Substitutions in a minibinder against Abiotrophia glutaredoxin

The target is a glutaredoxin from Abiotrophia, a member of a family of small thiol-disulfide exchange proteins.

Target sequence: MEKNITVYGKPNCPHCELTKAYLKAKDIQFNYIDVTVDAAALNSIQEHGYQQLPVVSINDFESAWSGHSVPALVRLAMWDGE

The site is mostly helical. Target residues L18, A21, Y22, V70, P71, L73, V74, A77 and M78 provide a largely nonpolar surface, accompanied by the polar H15, E17 and K26 and, in a loop, H68.

The binder has 79 residues and meets this site with its third and fourth helices.

Starting binder sequence: SILFRLIEGFSDEFSRGVLRELREVAREIIRKGGRELAEKFKEFFKLFAIQRKMGASNAQLNSSAQDMIADLRSLLAQQ

In silico complex, binder last:
């Protein structure tokens, strides 16, 4: 089963860059949305109660986290399609 | 063991406390035969290597390692 991964970020965000670099290194496909130029995206993450970037959403917020989380990134990288 | 070699690859970046805790976690994974936890341990270190390559400070690397230690200790306690 394929994951639909979206990373919400902004310019000058070191944790956003780390998230992208790690997912790229693991060959994990993802969409990236810059919330500073997409008001609907910003509203979406705020409506879910997420206050810190990056926000990573899996399958349209079936699962998600906000802010830098090394354990969450590793858990995503090790996910086997369940 | 590969786990200890990974830890020593960050001996200049990690504090003495973090190194000690990582070694304790590695020993417990090996003792309990936790193959899945050993793979997760290795995956954390792949992330740390990328973080270091991107120019993260020692403080940032130690913070990430503390998160790893807490996560793995929680999982080991469930066994």
């Amino acid at each position: 089963m394929e994951k639909n991964i979206t990373v919400y970020g902004k310019p000058n965000c070191p944790h956003c860059e780390l998230t992208k670099a790690y997912l790229k290194a693991k060959d994990i496909q993802f969409n990236y949305i810059d919330v500073t130029v997409d008001a609907a995206a910003l509203n979406s993450i705020q409506e879910h109660g997420y206050q810190q970037l990056p926000v990573v959403s899996i399958n349209d917020f079936e699962s998600a986290w906000s802010g830098h989380s090394v354990p969450a990134l590793v858990r995503l990288a090790m996910w086997d399609g369940e | 063991s590969i786990l200890f070699r990974l830890i020593e690859g960050f001996s200049d970046e990690f504090s003495r406390g973090v190194l000690r805790e990582l070694r304790e976690v590695a020993r417990e994974i090996i003792r309990k035969g936790g193959r899945e936890l050993a793979e997760k341990f290795k995956e954390f270190f792949k992330l740390f290597a990328i973080q270091r390559k991107m120019g993260a400070s020692n403080a940032q690397l130690n913070s990430s390692a503390q998160d790893m230690i807490a996560d793995l200790r929680s999982l080991l306690a469930q066994q």

All structures and binding outcomes here are computed predictions, and none has been checked by experiment. Each mutant is made from and compared with the working design, the best binder up to that point. Substitutions always refer to the binder.

1. What does D71V, in helix 4, do to the starting design? Result: It is predicted to destabilize the complex severely. D71 rests against target P71, and with valine there the binder cannot be placed reliably on the target. A nonpolar neighbour might seem to suit proline, so this contact does not explain the loss, though valine's modest helix propensity could contribute.

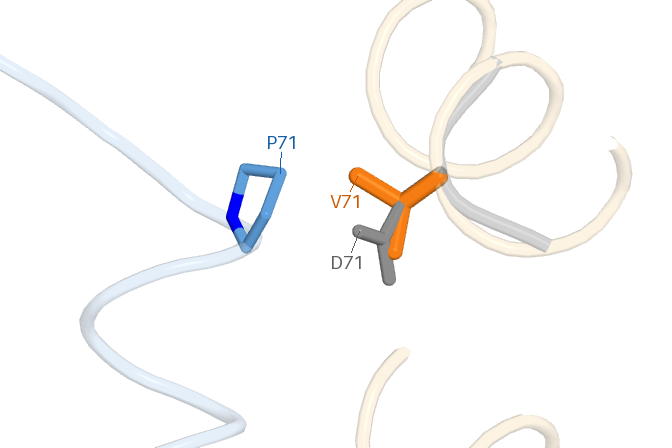
D71V is overlaid on the earlier design's pose near target P71, with the old side chain gray, the new one orange and the target blue. Each close-up shows one of several predicted models, with close polar atoms joined by dashes; only those that persist from model to model count as bonds in the text.

2. How does a mutant with E39V and L47I, both in helix 3, fare? Result: Predicted binding is greatly reduced. E39 only grazes target M78, whereas L47 sits among target Y22, V70 and L73. The mutant has no dependable binding geometry. Isoleucine branches closer to the backbone than leucine and may fit this patch poorly, but its effect cannot be separated from that of E39V.

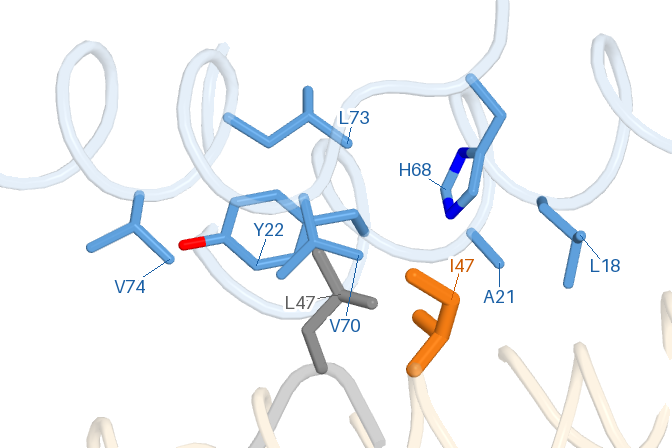
L47I is shown with target residues including Y22, V70 and L73.

3. What follows from combining K46Y and I50D in helix 3? Result: The mutant is predicted to bind far worse, and its position on the target is uncertain. K46Y removes a positive charge close to target K26, while I50D puts a carboxylate where a hydrocarbon lay against target Y22. The cost of burying that charge may outweigh any relief from repulsion, although the bulky tyrosine could also be responsible.

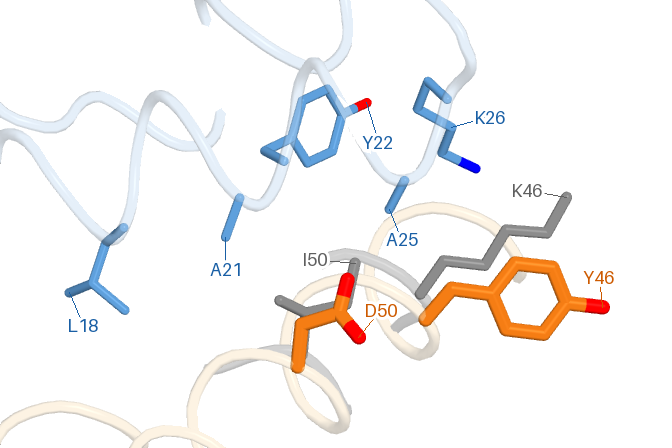
I50D and K46Y are shown near target L18, A21, Y22, A25 and K26.

4. How do the adjacent substitutions L47F and F48I affect the complex? Result: They are predicted to destabilize it strongly, leaving no credible bound arrangement. F48 has only a marginal contact with target V70, while L47 meets target Y22, V70 and L73. A ring at position 47 may crowd that patch, or losing F48 may disturb the binder's own packing. The starting sequence remains the working design.

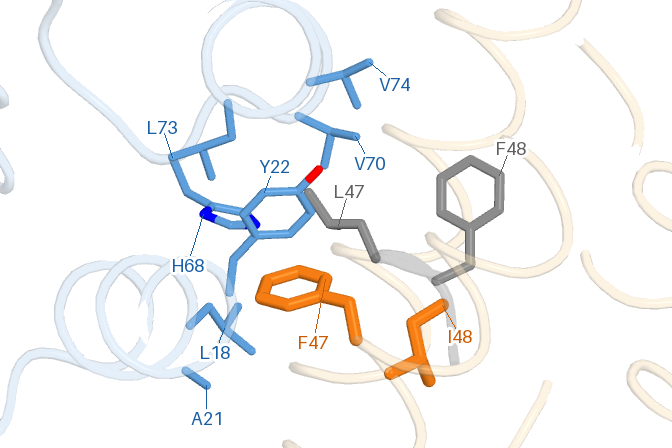
L47F and F48I appear with target residues including Y22, V70 and L73.

5. What is the effect of adding a hydroxyl through F44Y in helix 3? Result: Predicted binding is improved. Tyrosine covers target V70, P71 and V74 just as phenylalanine does, keeping a broad ring against these nonpolar side chains. No new hydrogen bond to the target appears, so the contacts leave the gain unexplained. F44Y enters the working design.

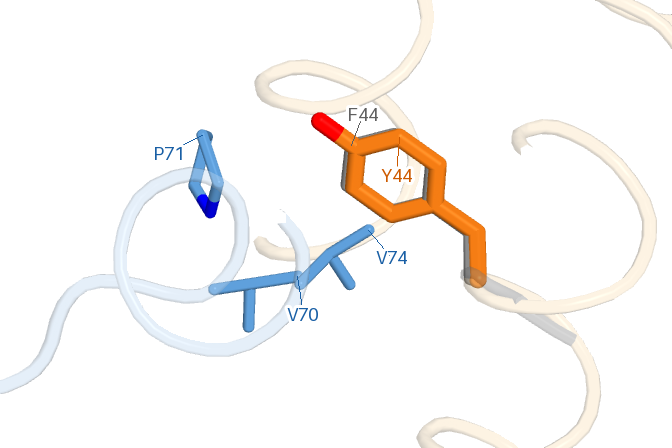
F44Y is shown against target V70, P71 and V74.

6. What happens when E43F and K46S remove two charges from helix 3? Result: The pair is predicted to stabilize the complex. Position 43 gives up its salt bridge with target K26 and its contact with target V74, but the ring lies against target K26, A77 and M78, and a backbone hydrogen bond links it to target Y22. S46 hydrogen bonds to target K26, replacing a close approach of like charges. Elsewhere, binder L47 gains target L18 and binder M54 loses target A21. Nonpolar packing and relief of repulsion may both help, though neither substitution is tested alone. Both are carried forward.

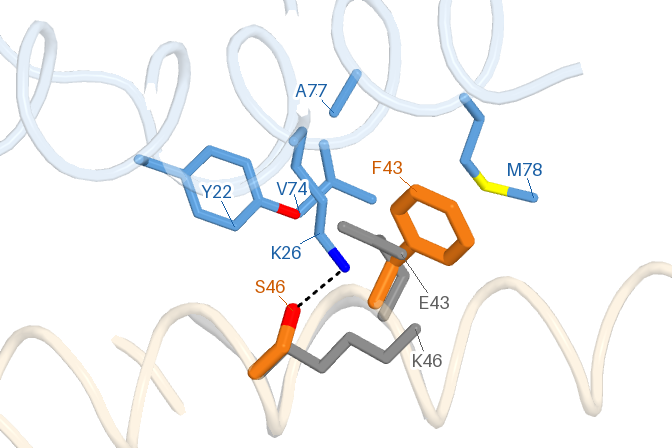
E43F and K46S are shown with target Y22, K26, V74, A77 and M78.

7. How does S64N, in helix 4, compare with the working design? Result: This mutant is predicted to bind worse. S64 scarcely reaches target H68 and V70, whereas asparagine hydrogen bonds to the first and contacts the second. Binder D71 also picks up a contact with target P71. These additions do not account for the decline, a reminder that more contacts need not mean a better interface. S64N is dropped.

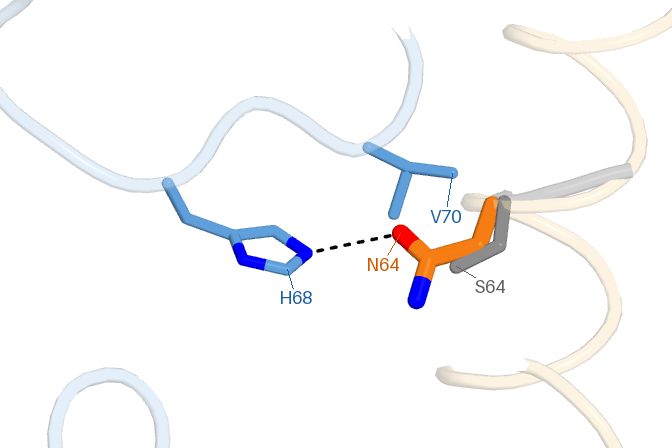
S64N is shown beside target H68 and V70.

8. What does D67F in helix 4 do? Result: Predicted binding is sharply reduced. D67 lies against target P71, and the phenylalanine mutant yields no trustworthy complex. Aromatic rings often stack well on proline, but this position may lack the room, or may be exposed enough to favor a charged side chain.

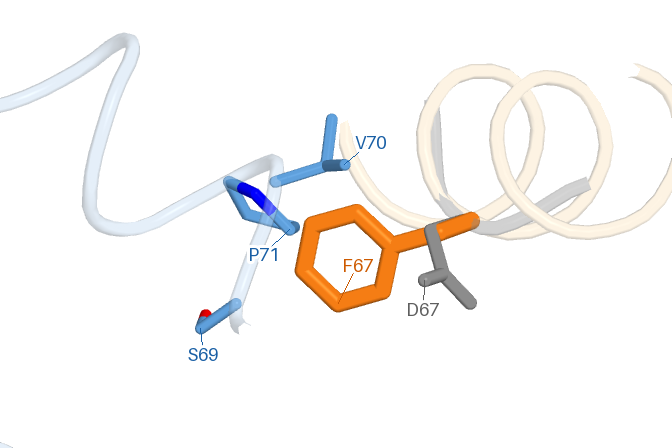
D67F is overlaid on the earlier design's pose near target S69, V70 and P71.

9. How does the complex respond to K40Y and I50L in helix 3? Result: A large destabilization is predicted, with no clear placement of the binder. In the working design, K40 lies along target V74 and M78, and I50 touches target L18 and Y22. A rigid ring may be a poor replacement for lysine's flexible chain, and leucine changes the shape presented at position 50. Either could cause the loss.

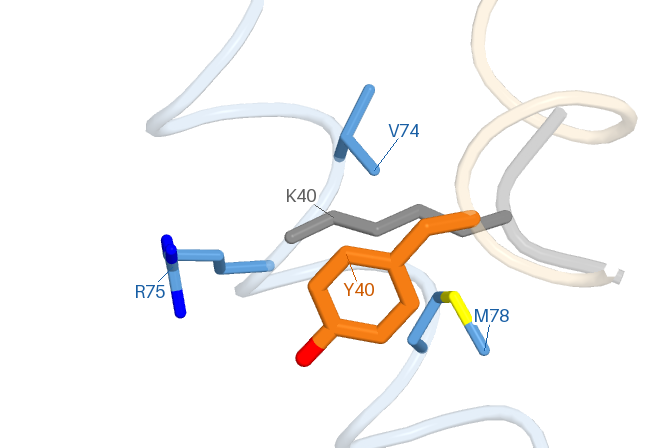
K40Y is shown with target V74, R75 and M78.

10. What comes of pairing F43H with S46V? Result: Predicted binding is reduced. Histidine keeps the contacts of F43 and adds a hydrogen bond to target K26, while valine trades serine's hydrogen bond for packing against target Y22 and K26. Binder I50 gains target A21, and binder L47 loses target L18. The more polar ring may suit target A77 and M78 less well, or serine may be the better partner for the lysine. Neither substitution is kept.

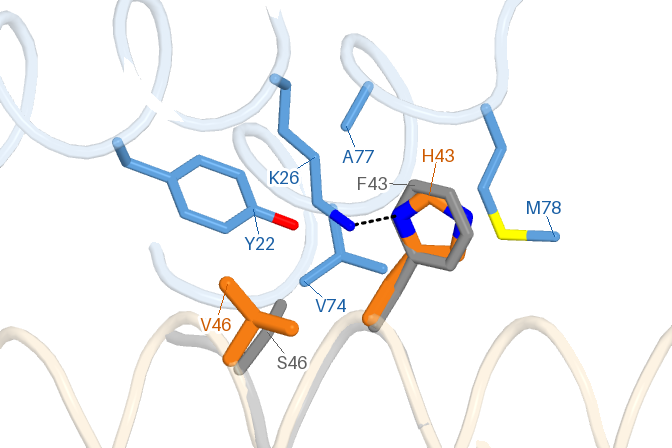
F43H and S46V appear with target Y22, K26, V74, A77 and M78.

11. What is the effect of S64D in helix 4? Result: The mutant is predicted to bind better. Where serine makes only glancing contact, aspartate hydrogen bonds to target H68 and fits against both that residue and target V70. Binder M54 also regains target A21. The similarly sized asparagine bonds to this histidine too, yet does worse, so the negative charge may be what matters, especially if the histidine is partly protonated. S64D joins the working design.

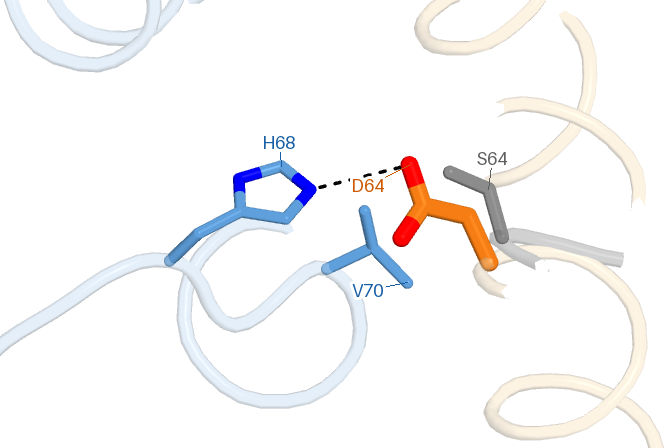
S64D is shown beside target H68 and V70.

12. What happens when Y44G removes the side chain at position 44? Result: It is predicted to destabilize the complex greatly, and no reliable binding mode emerges. Glycine has nothing to replace the ring that covers target V70, P71 and V74, and its flexibility probably weakens helix 3 as well.

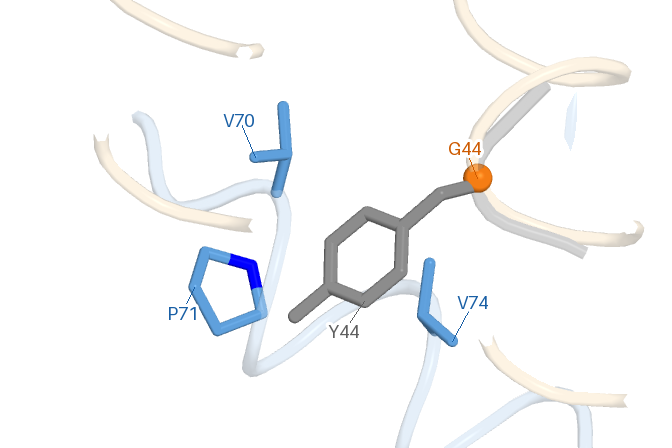
Y44G is overlaid on the earlier design's pose near target V70, P71 and V74.

13. How do I50M in helix 3 and Q60H in helix 4 fare together? Result: The mutant is predicted to bind much worse, without a well-defined position on the target. In the working design, I50 rests on target Y22 and Q60 hydrogen bonds to target H15. Methionine is longer and more flexible than isoleucine, and histidine may not reproduce glutamine's bonding geometry. Their separate effects are unknown.

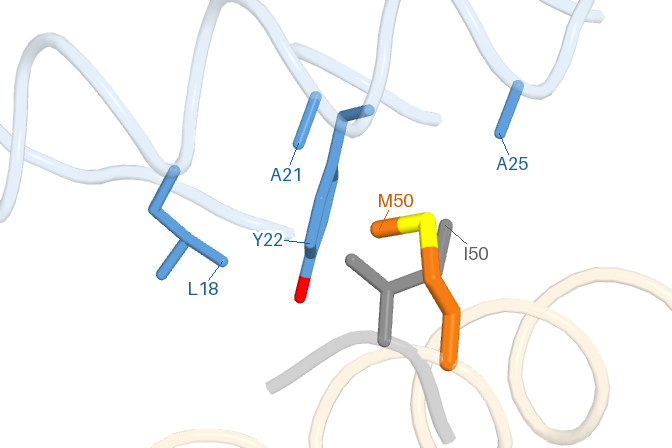
I50M is shown with target L18, A21, Y22 and A25.

14. What does an aliphatic side chain, introduced by Y44I, do at this position? Result: Predicted binding is heavily reduced, and the complex is too uncertain to assign new contacts. Isoleucine is nonpolar, but probably cannot span target V70, P71 and V74 as tyrosine does. Taken with the phenylalanine and glycine variants, this suggests a need for a large, flat ring.

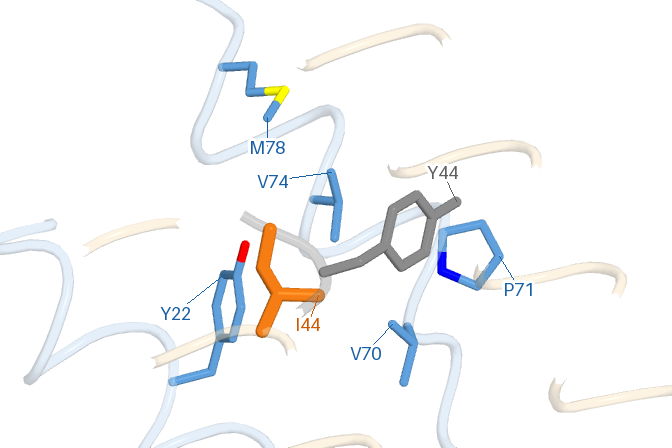
Y44I is shown with target Y22, V70, P71, V74 and M78.

15. What is the outcome of F43Y together with D64V? Result: The pair is predicted to destabilize the complex markedly, giving no convincing bound structure. Valine cannot make aspartate's side-chain hydrogen bond to target H68, and tyrosine adds a hydroxyl to a ring lying against target K26, A77 and M78. Losing D64 is a plausible cause, but F43Y may share the blame.

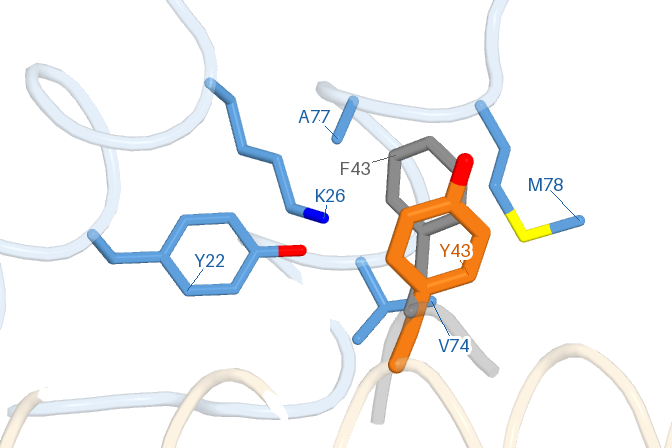
F43Y is shown with target Y22, K26, V74, A77 and M78.

16. What does shortening an acidic side chain in helix 3, through E39D, do? Result: Predicted binding is essentially unchanged. Both residues merely brush target M78 and carry the same charge, which probably explains the indifference. The working design keeps E39.

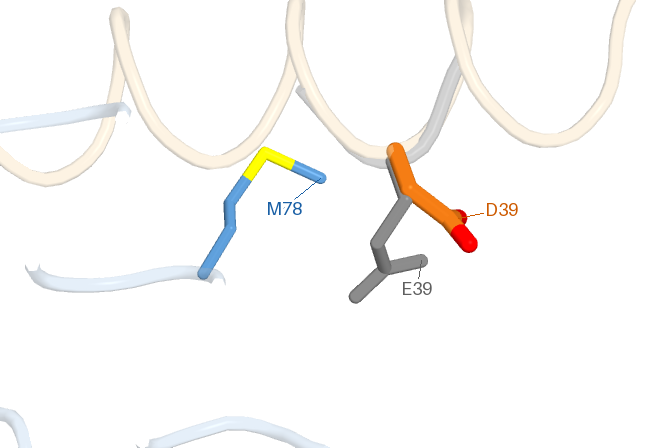
E39D is shown near target M78.

The best design carries E43F, F44Y, K46S and S64D. It has a confidently modelled interface and is predicted to bind far better than the start.

Final binder sequence: SILFRLIEGFSDEFSRGVLRELREVAREIIRKGGRELAEKFKFYFSLFAIQRKMGASNAQLNSDAQDMIADLRSLLAQQ

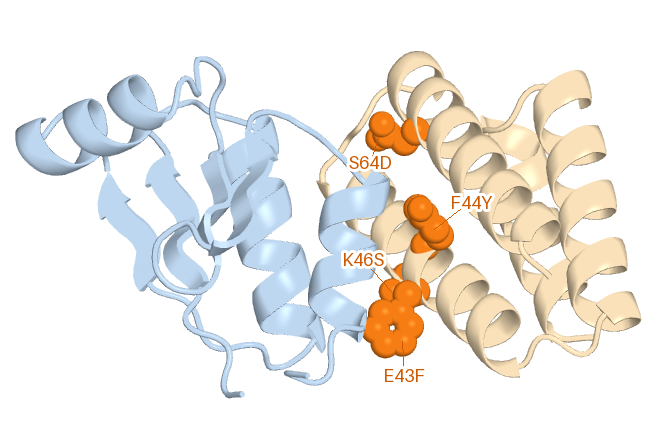
The whole final complex is shown with the target pale blue, the binder pale orange and the side chains that differ from the start as orange spheres.

For this target, the predictions favor a nonpolar face on binder helix 3. Position 44 calls for an aromatic ring over target V70, P71 and V74, with tyrosine the best of those tried. Binder L47 sits among target L18, Y22, V70 and L73, and binder F43 meets target K26, A77 and M78. Binder K40, I50, Q51 and M54 extend this packing along the helix.

Around that face, the predictions favor polar partners: binder S46 for target K26, binder Q60 for target H15 and binder D64 for target H68. They argue against losing the ring at 44, using asparagine at 64, or replacing D67 with phenylalanine or D71 with valine. Changes to L47 and I50 also look risky, as does a positive charge at 46, although that evidence comes only from paired substitutions.